# Reading an antibody interface with HssR, replacement by replacement

The target is the heme response regulator HssR from Bacillota. The sequence used here may represent just one of its domains.

Target sequence: MVKPFKLGELGARVEAHLRRENRGDSGSTAKFFDSLAINYDKRQVSYQDKEIPLTKKEFDIVELLTRNPGQVFDKERIYEVIWGYDGEGNSSIIVEHIRRIRKKFMEYTEKNYIETVWGIGYKWEN

The binder is an antibody Fv, with residues numbered sequentially along each chain.

Starting heavy and light chains: VH: EVQLVESGGGLVKPGGSLRLSCAASGFDLSDAWMSWVRQTPEKRLEWVATIGLDPSKKYFPDSVQGRFTISRDNAKNSLYLQMNSLRAEDTAVYYCARTDAMTLDKYFDSWGQGTTVTVSS VL: DIVMTQTPLSLSVTPGQPASISCKSSQSVVLNNGKNLLNWYLQKPGQSPQLLIYLGSKRASGVPDRFSGSGSGTDFTLKISRVEAEDVGVYYCLQMYSYPFTFGGGTKVEIK

Predicted structure:
């Protein structure tokens, strides 16, 4: 007879270990690009300590891109990851979401963090 | 409706300078890559400059590299071409042209009416 | 630099007859995903250029279906199935595959 483990407790201890190895604080839960900070636990983006208000889907896109900086994602792949296979609608909404994210970032900086890779898709500019 | 209106053309002597402006309306300049294209007296079209959404991303052909610079003022919705050390071969009609950054497909979807630059002694 | 060669240099067409314009690039202008970064423009007399075809074959908004683009890689064709008086002007191809962006030399279309 095999006793079940408490997987949640084991997972939490592994996560804490990984955070300490990656950064002097909670580095695996955040990323920094100059003055831009992405906090994945709080689902917050800030510029020079001022929060940039993103919708749930806008943050999901920023998270996907910032966890994979330099990787090019086409509209279909972004839609699939964030809305899933059974989402109502299609990948054309990604263009408008990217526009909204860029506009919100432009209220704080002239730097364009989401680069258009013409004919292919989008990537996060390191 | 998208409109682009160029200005600042004129007669200038070789070695002189000129600054062209392009006033945009019907869209936010921050949604577009903006370019200058010129048409020579022989009716050839030549790409001259492009500026991206990030204003530090600027591109030029060798024929104008180091002599021309491109800039944008998103608050005024205006694009500029500073032309220095002008030569007779820079004589052309200068158009500003838009590439909509809302698409992934690269083409000039809108052109202004053009402004004429004549470089002659 | 990618050299764009258009033929013919000029074309006189009887109204209602077809016309065909060739654009050849010195290097491939197709992306790995099959998209051709080749565009066609028409400059009518006294006007600025206007977009006709993008990505080698897609018609711009408001362009009549008598205009069609075809080809891939290095060889591209613009066809007008039935030339009308309003189609008079100079046709240019443009590659935007690599810097510097380069135009073809133009093809003047006239009605005879």
């Amino acid at each position: 007879m095999v006793k079940p483990f408490k997987l949640g407790e084991l997972g939490a201890r592994v996560e804490a270990h990984l955070r300490r190895e990656n950064r002097g604080d909670s580095g695996s839960t955040a990323k920094f690009f100059d003055s831009l900070a992405i906090n994945y636990d709080k689902r917050q983006v800030s510029y020079q300590d001022k929060e940039i208000p993103l919708t749930k889907k806008e943050f999901d896109i920023v998270e996907l891109l910032t966890r994979n900086p330099g990787q090019v994602f086409d509209k279909e792949r972004i839609y699939e990851v964030i809305w899933g296979y059974d989402g109502e609608g299609n990948s054309s909404i990604i263009v408008e979401h990217i526009r909204r994210i860029r506009k919100k970032f432009m209220e704080y900086t002239e730097k364009n963090y989401i680069e258009t890779v013409w004919g292919i898709g989008y990537k996060w500019e390191n | 409706e998208v409109q682009l209106v160029e200005s600042g053309g004129g007669l200038v002597k070789p070695g002189g300078s000129l600054r062209l402006s392009c006033a945009a309306s019907g869209f936010d300049l921050s949604d577009a890559w903006m370019s200058w294209v010129r048409q020579t007296p022989e009716k050839r079209l030549e790409w001259v400059a492009t500026i991206g959404l990030d204003p530090s991303k600027k591109y030029f052909p060798d024929s104008v590299q180091g002599r021309f610079t491109i800039s944008r003022d998103n608050a005024k919705n205006s694009l500029y071409l500073q032309m220095n050390s002008l030569r007779a071969e820079d004589t052309a009609v200068y158009y500003c042209a838009r590439t909509d950054a809302m698409t992934l497909d690269k083409y000039f979807d809108s052109w202004g009416q053009g402004t004429t630059v004549t470089v002659s002694s | 630099d990618i050299v764009m060669t258009q033929t013919p240099l000029s074309l006189s067409v009887t109204p209602g007859q077809p016309a065909s314009i060739s654009c050849k690039s010195s290097q491939s202008v197709v992306l790995n995903n099959g998209k051709n970064l080749l565009n066609w423009y028409l400059q009518k007399p006294g006007q600025s250029p206007q977009l006709l075809i993008y990505l080698g074959s897609k018609r711009a908004s408001g362009v009549p279906d008598r205009f069609s683009g075809s080809g891939s890689g290095t060889d591209f064709t613009l066809k007008i199935s039935r030339v009308e008086a309003e189609d008079v002007g100079v046709y240019y191809c443009l590659q935007m595959y690599s810097y510097p962006f380069t135009f073809g030399g133009g093809t003047k279309v006239e009605i005879k």

The site on HssR has a helical part, which includes Val95, Met106 and the basic residues Arg99, Arg102 and Lys103. Beside it lie a loop bearing Glu110 to Asn112 and a stretch of strands and turn from Thr116 to Tyr122.

Every structure and outcome below comes from prediction, and no binding has been measured. Each round is compared with the current lead, which at first is the starting design.

## Round 1: heavy-chain Tyr107→Arg

With Tyr107→Arg in CDR-H3, predicted affinity falls. Neither side chain holds a steady contact with HssR, so the interface offers no direct explanation. The aromatic ring may help support the loop. The lead is unchanged.

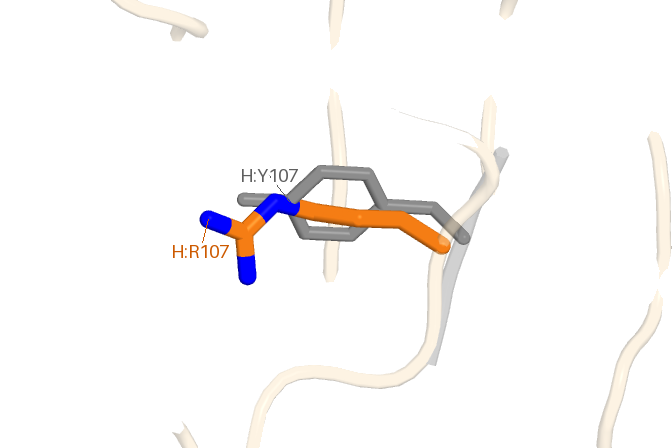
Heavy-chain Tyr107→Arg, with the old side chain gray and the new one orange; target residues, blue in these close-ups, are too distant to appear here. These views use one predicted model apiece and draw its polar contacts as dashes; the discussion ignores those that don't recur across predictions.

## Round 2: heavy-chain Met102→Asp

Predicted affinity falls sharply with Met102→Asp in CDR-H3. Methionine lies against target Val95 and Arg99, whereas the variant cannot be placed reliably. An acid near arginine might look attractive, but aspartate is short and costly to strip of water, and probably cannot replace the nonpolar contact. Methionine stays.

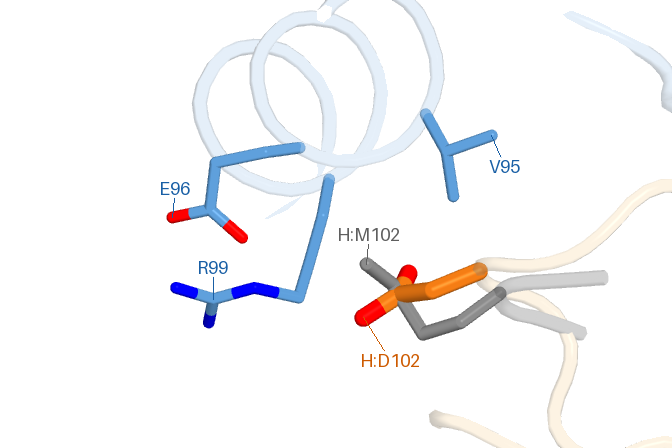
Heavy-chain Met102→Asp, with target Val95, Glu96 and Arg99.

## Round 3: heavy-chain Thr103→Ser

Thr103→Ser, also in CDR-H3, makes predicted affinity fall. Threonine only grazes target Thr116 and Trp118, and serine grazes Val95 and Trp118. Such faint contacts explain little, though threonine's branching may steady the loop. It is retained.

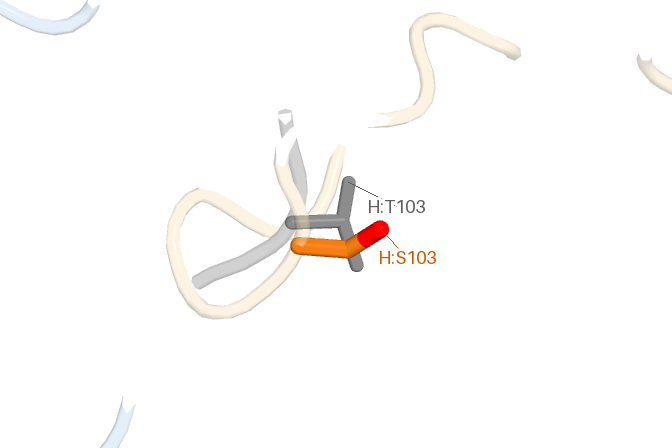
Heavy-chain Thr103→Ser, with no target residue near enough to draw.

## Round 4: heavy-chain Ser30→Arg

After Ser30→Arg in CDR-H1, predicted affinity falls steeply. Serine hydrogen-bonds to target Lys103 and rests against Met106; with arginine, the model finds no dependable arrangement. A long cation probably crowds this spot and is repelled by the basic helix. The lead keeps serine.

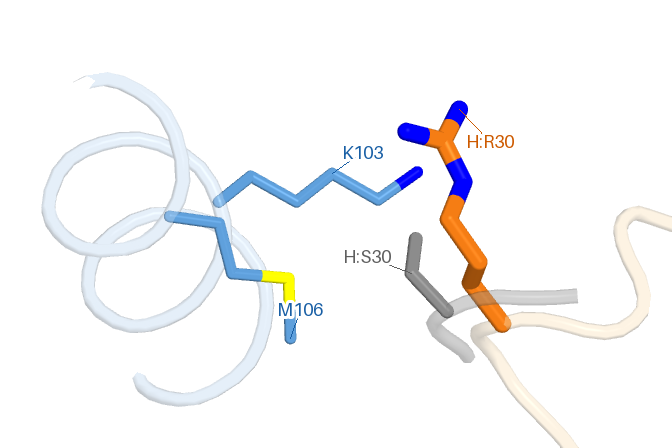
Heavy-chain Ser30→Arg, with target Lys103 and Met106.

## Round 5: light-chain Val29→Leu

Val29→Leu in CDR-L1 brings a large fall in predicted affinity. Valine has no lasting target contact, yet the variant's placement becomes uncertain. One possibility is that leucine reshapes the loop that presents light-chain Leu31, Asn33 and Lys35 to target Gly119. The replacement is dropped.

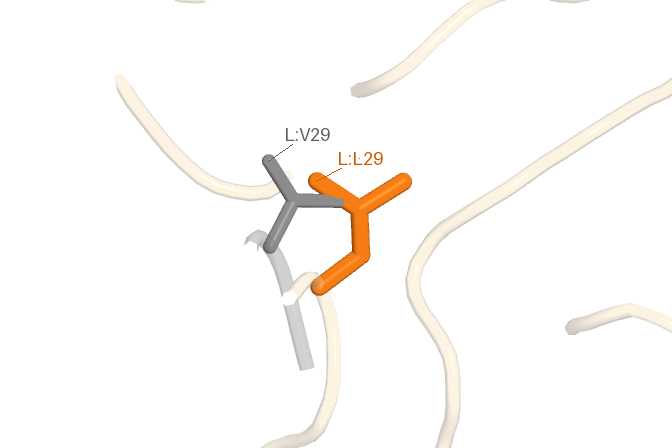
Light-chain Val29→Leu, with no target residue within drawing range.

## Round 6: heavy-chain Thr99→Gln

With Thr99→Gln in CDR-H3, predicted affinity rises sharply. Both residues lie against target Trp118, so no new partner accounts for the gain. The longer glutamine may fit better beside the indole ring or support its own loop. This variant becomes the current lead.

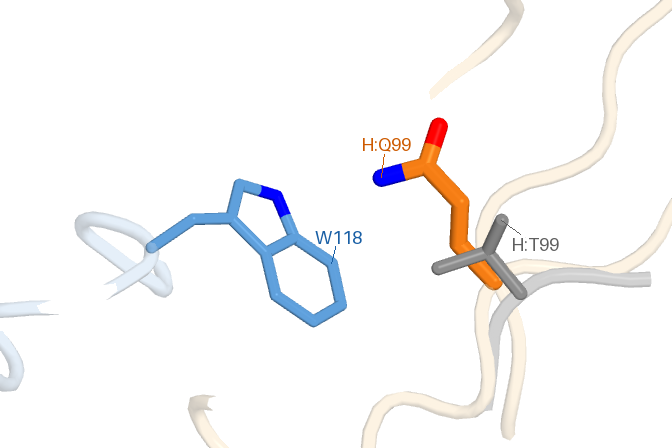
Heavy-chain Thr99→Gln, with target Trp118.

## Round 7: heavy-chain Ala32→Asp

Predicted affinity falls a long way with Ala32→Asp in CDR-H1. Alanine makes no steady target contact, and the variant yields no trustworthy complex. Nearby heavy-chain Asp28 and Asp31 form salt bridges with the basic helix, but an acid here may be buried within the antibody instead. Alanine remains.

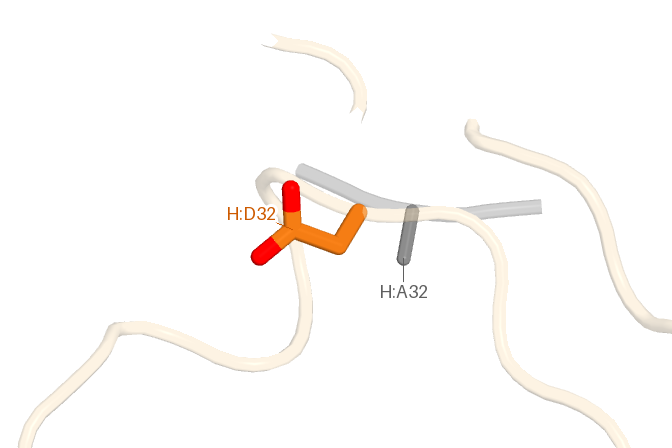
Heavy-chain Ala32→Asp, with no target residue close enough to show.

## Round 8: heavy-chain Ala101→Pro

Ala101→Pro in CDR-H3 causes a steep fall in predicted affinity. Alanine just brushes target Val95, Arg102 and Trp118, while the proline variant has no reliable docking. Proline restricts the backbone and removes its amide hydrogen, which could distort the loop next to heavy-chain Met102. The lead stands.

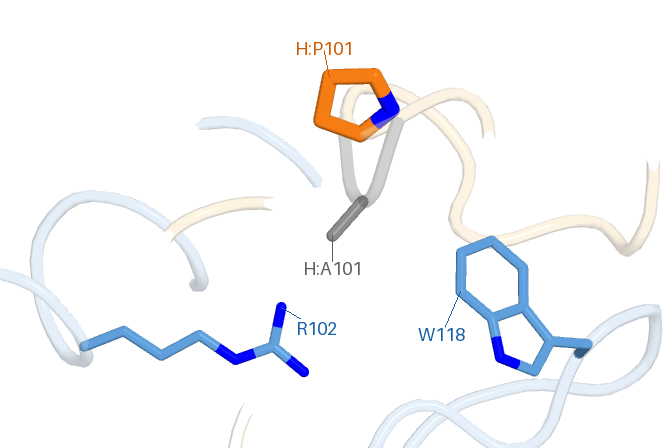
Heavy-chain Ala101→Pro laid onto the earlier design's pose, with target Arg102 and Trp118.

## Round 9: heavy-chain Asp54→Tyr / light-chain Lys35→Tyr

When heavy-chain Asp54→Tyr / light-chain Lys35→Tyr are combined, predicted affinity falls markedly. In CDR-H2, aspartate sits against target Lys111 and Asn112 and hydrogen-bonds to the Asn112 backbone. Tyrosine touches Met106, Glu110 and Asn112 but loses that bond. In CDR-L1, the other tyrosine still meets target Gly119, without lysine's hydrogen bond to its backbone.

Heavy-chain Ser30, Leu53 and Pro55 also lose contact with target Met106, Asn112 and Glu110, respectively. Bulky rings seem to disturb a close polar fit, though neither can be blamed alone. Both are discarded.

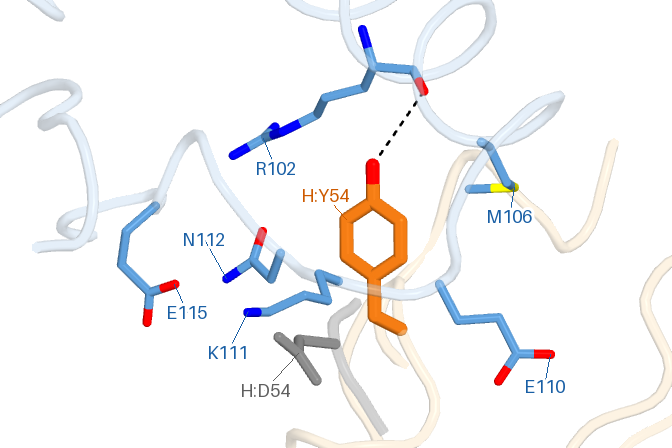
Heavy-chain Asp54→Tyr, with target residues including Met106, Glu110, Lys111 and Asn112.

## Round 10: heavy-chain Gly52→Asp

With Gly52→Asp in CDR-H2, predicted affinity rises. Glycine has no steady partner, while aspartate just reaches target Asn112, whose amide could suit a carboxylate. However, heavy-chain Leu53 loses contact with that residue, and Gln99 with target Trp118, so the contacts do not fully explain the gain. The new lead carries Asp52 and Gln99.

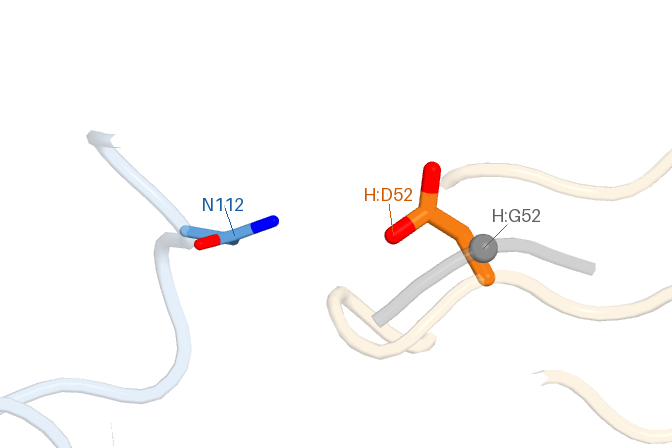
Heavy-chain Gly52→Asp, with target Asn112.

## Round 11: heavy-chain Asp28→Ser / Leu53→Phe

Predicted affinity falls heavily with Asp28→Ser / Leu53→Phe. In CDR-H1, serine gives up the salt bridge to target Lys103 and finds no steady substitute. In CDR-H2, phenylalanine keeps leucine's contact with target Arg102 and adds Asn112, while heavy-chain Gln99 returns to target Trp118. The lost charge pair is a plausible cause, but the ring's effect is not isolated. Neither replacement is kept.

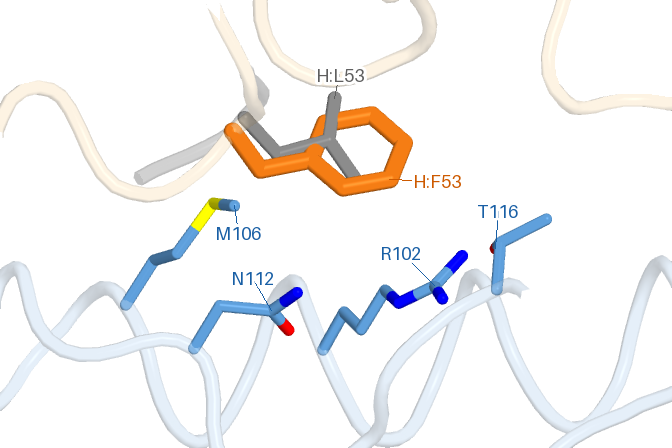
Heavy-chain Leu53→Phe, with target Arg102, Met106, Asn112 and Thr116.

## Round 12: heavy-chain Leu104→Ala / Asp105→Asn

The CDR-H3 pair Leu104→Ala / Asp105→Asn produces a large fall in predicted affinity. Leucine nestles against target Lys75, Gly121 and Tyr122, and its backbone hydrogen-bonds to that of Gly119. Aspartate only skims target Trp118. The variant cannot be positioned with confidence. Alanine probably leaves leucine's space unfilled, although removing the neighboring charge could also matter. The lead is unchanged.

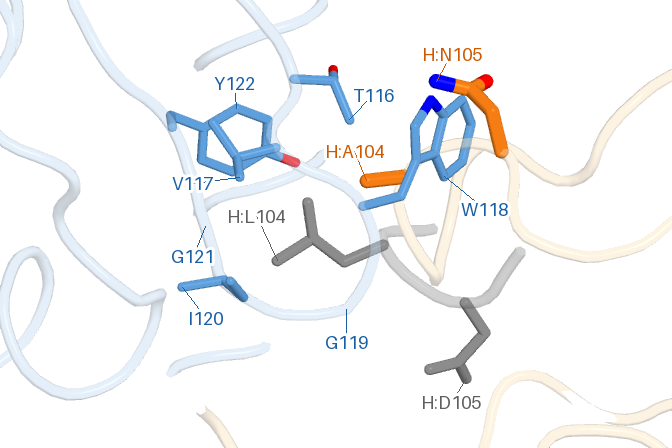
Heavy-chain Leu104→Ala / Asp105→Asn laid onto the earlier design's pose, with target Thr116 through Tyr122.

## Round 13: heavy-chain Leu53→Gln / light-chain Leu31→Trp

With heavy-chain Leu53→Gln / light-chain Leu31→Trp, predicted affinity falls sharply. The CDR-H2 leucine lies along target Arg102 and the CDR-L1 leucine against Gly119, but the variant's binding mode is unresolved. Glutamine may weaken a nonpolar contact, or tryptophan may crowd the turn. The two effects cannot be separated, and both leucines stay.

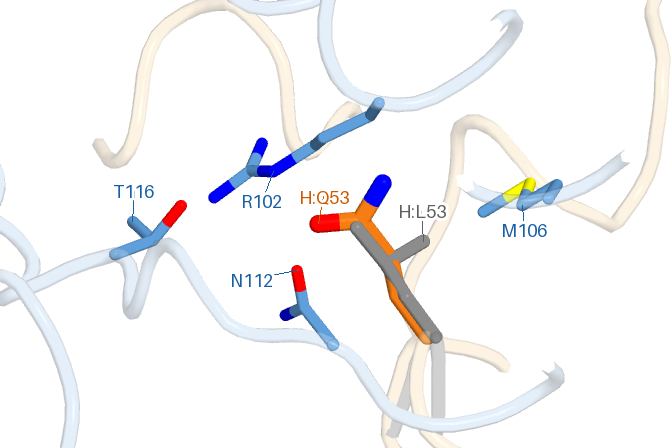
Heavy-chain Leu53→Gln laid onto the earlier design's pose, with target Arg102, Met106, Asn112 and Thr116.

## Round 14: heavy-chain Lys106→Pro / light-chain Tyr97→Val

For heavy-chain Lys106→Pro / light-chain Tyr97→Val, predicted affinity rises. In CDR-H3, proline rests against target Trp118 as lysine did, and its ring may suit the indole or stiffen the loop. In CDR-L3, neither tyrosine nor valine touches the target steadily.

Elsewhere, heavy-chain Asp52 gains a hydrogen bond to target Asn112, Leu53 reaches target Met106, and Gln99 regains target Trp118. Light-chain Lys35 loses its hydrogen bond to target Gly119. The interface appears to resettle, with neither replacement credited alone. Both are carried forward.

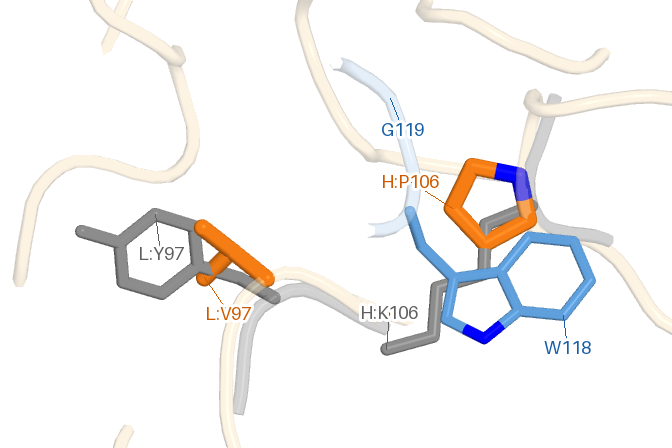
Heavy-chain Lys106→Pro / light-chain Tyr97→Val, with target Trp118 and Gly119.

## The resulting design

The best design combines heavy-chain Gly52→Asp / Thr99→Gln / Lys106→Pro with light-chain Tyr97→Val. Its predicted affinity is far above the starting design's, and its interface is modelled with confidence.

Final heavy and light chains: VH: EVQLVESGGGLVKPGGSLRLSCAASGFDLSDAWMSWVRQTPEKRLEWVATIDLDPSKKYFPDSVQGRFTISRDNAKNSLYLQMNSLRAEDTAVYYCARQDAMTLDPYFDSWGQGTTVTVSS VL: DIVMTQTPLSLSVTPGQPASISCKSSQSVVLNNGKNLLNWYLQKPGQSPQLLIYLGSKRASGVPDRFSGSGSGTDFTLKISRVEAEDVGVYYCLQMVSYPFTFGGGTKVEIK

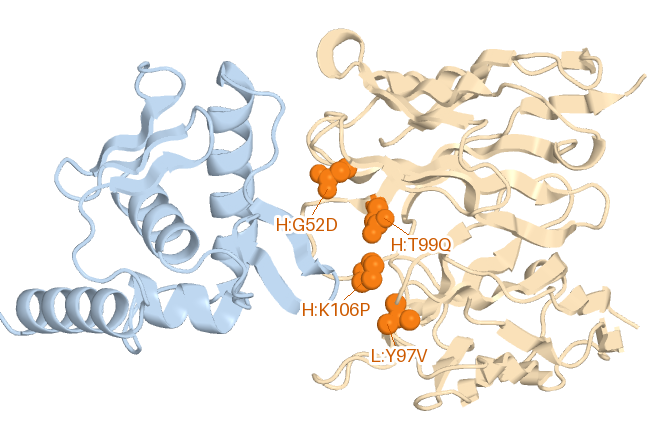
The final complex, with the target pale blue, the binder pale orange and the side chains that differ from the start as orange spheres.

## What HssR wants from a binder

Along the target's helix, the predictions favor acids at heavy-chain 28 and 31 to pair with target Lys103 and Arg99, with a small hydrogen-bonding serine at 30. Nonpolar side chains matter here too: heavy-chain Met102 covers target Val95, Glu96 and Arg99, and Leu53 meets target Arg102 and Met106.

At target Asn112, they favor short hydrogen-bonding acids at heavy-chain 52 and 54. Heavy-chain Lys57 pairs with target Glu125, though it was never varied.

Around target Trp118, the favored set is heavy-chain Trp33, Gln99 and Pro106, with glutamine giving the largest gain traceable to a single replacement. Heavy-chain Leu104 fills the space by target Tyr122, while light-chain Leu31, Asn33 and Lys35 flank target Gly119.

The predictions argue against arginine at heavy-chain 30 or 107, aspartate at 32 or 102, proline at 101 and serine at 103. Larger aromatic residues at the interface also fare badly, although they were tried only in paired replacements. Even positions without target contact, such as light-chain Val29, call for care, probably because they shape the loops that do make contact.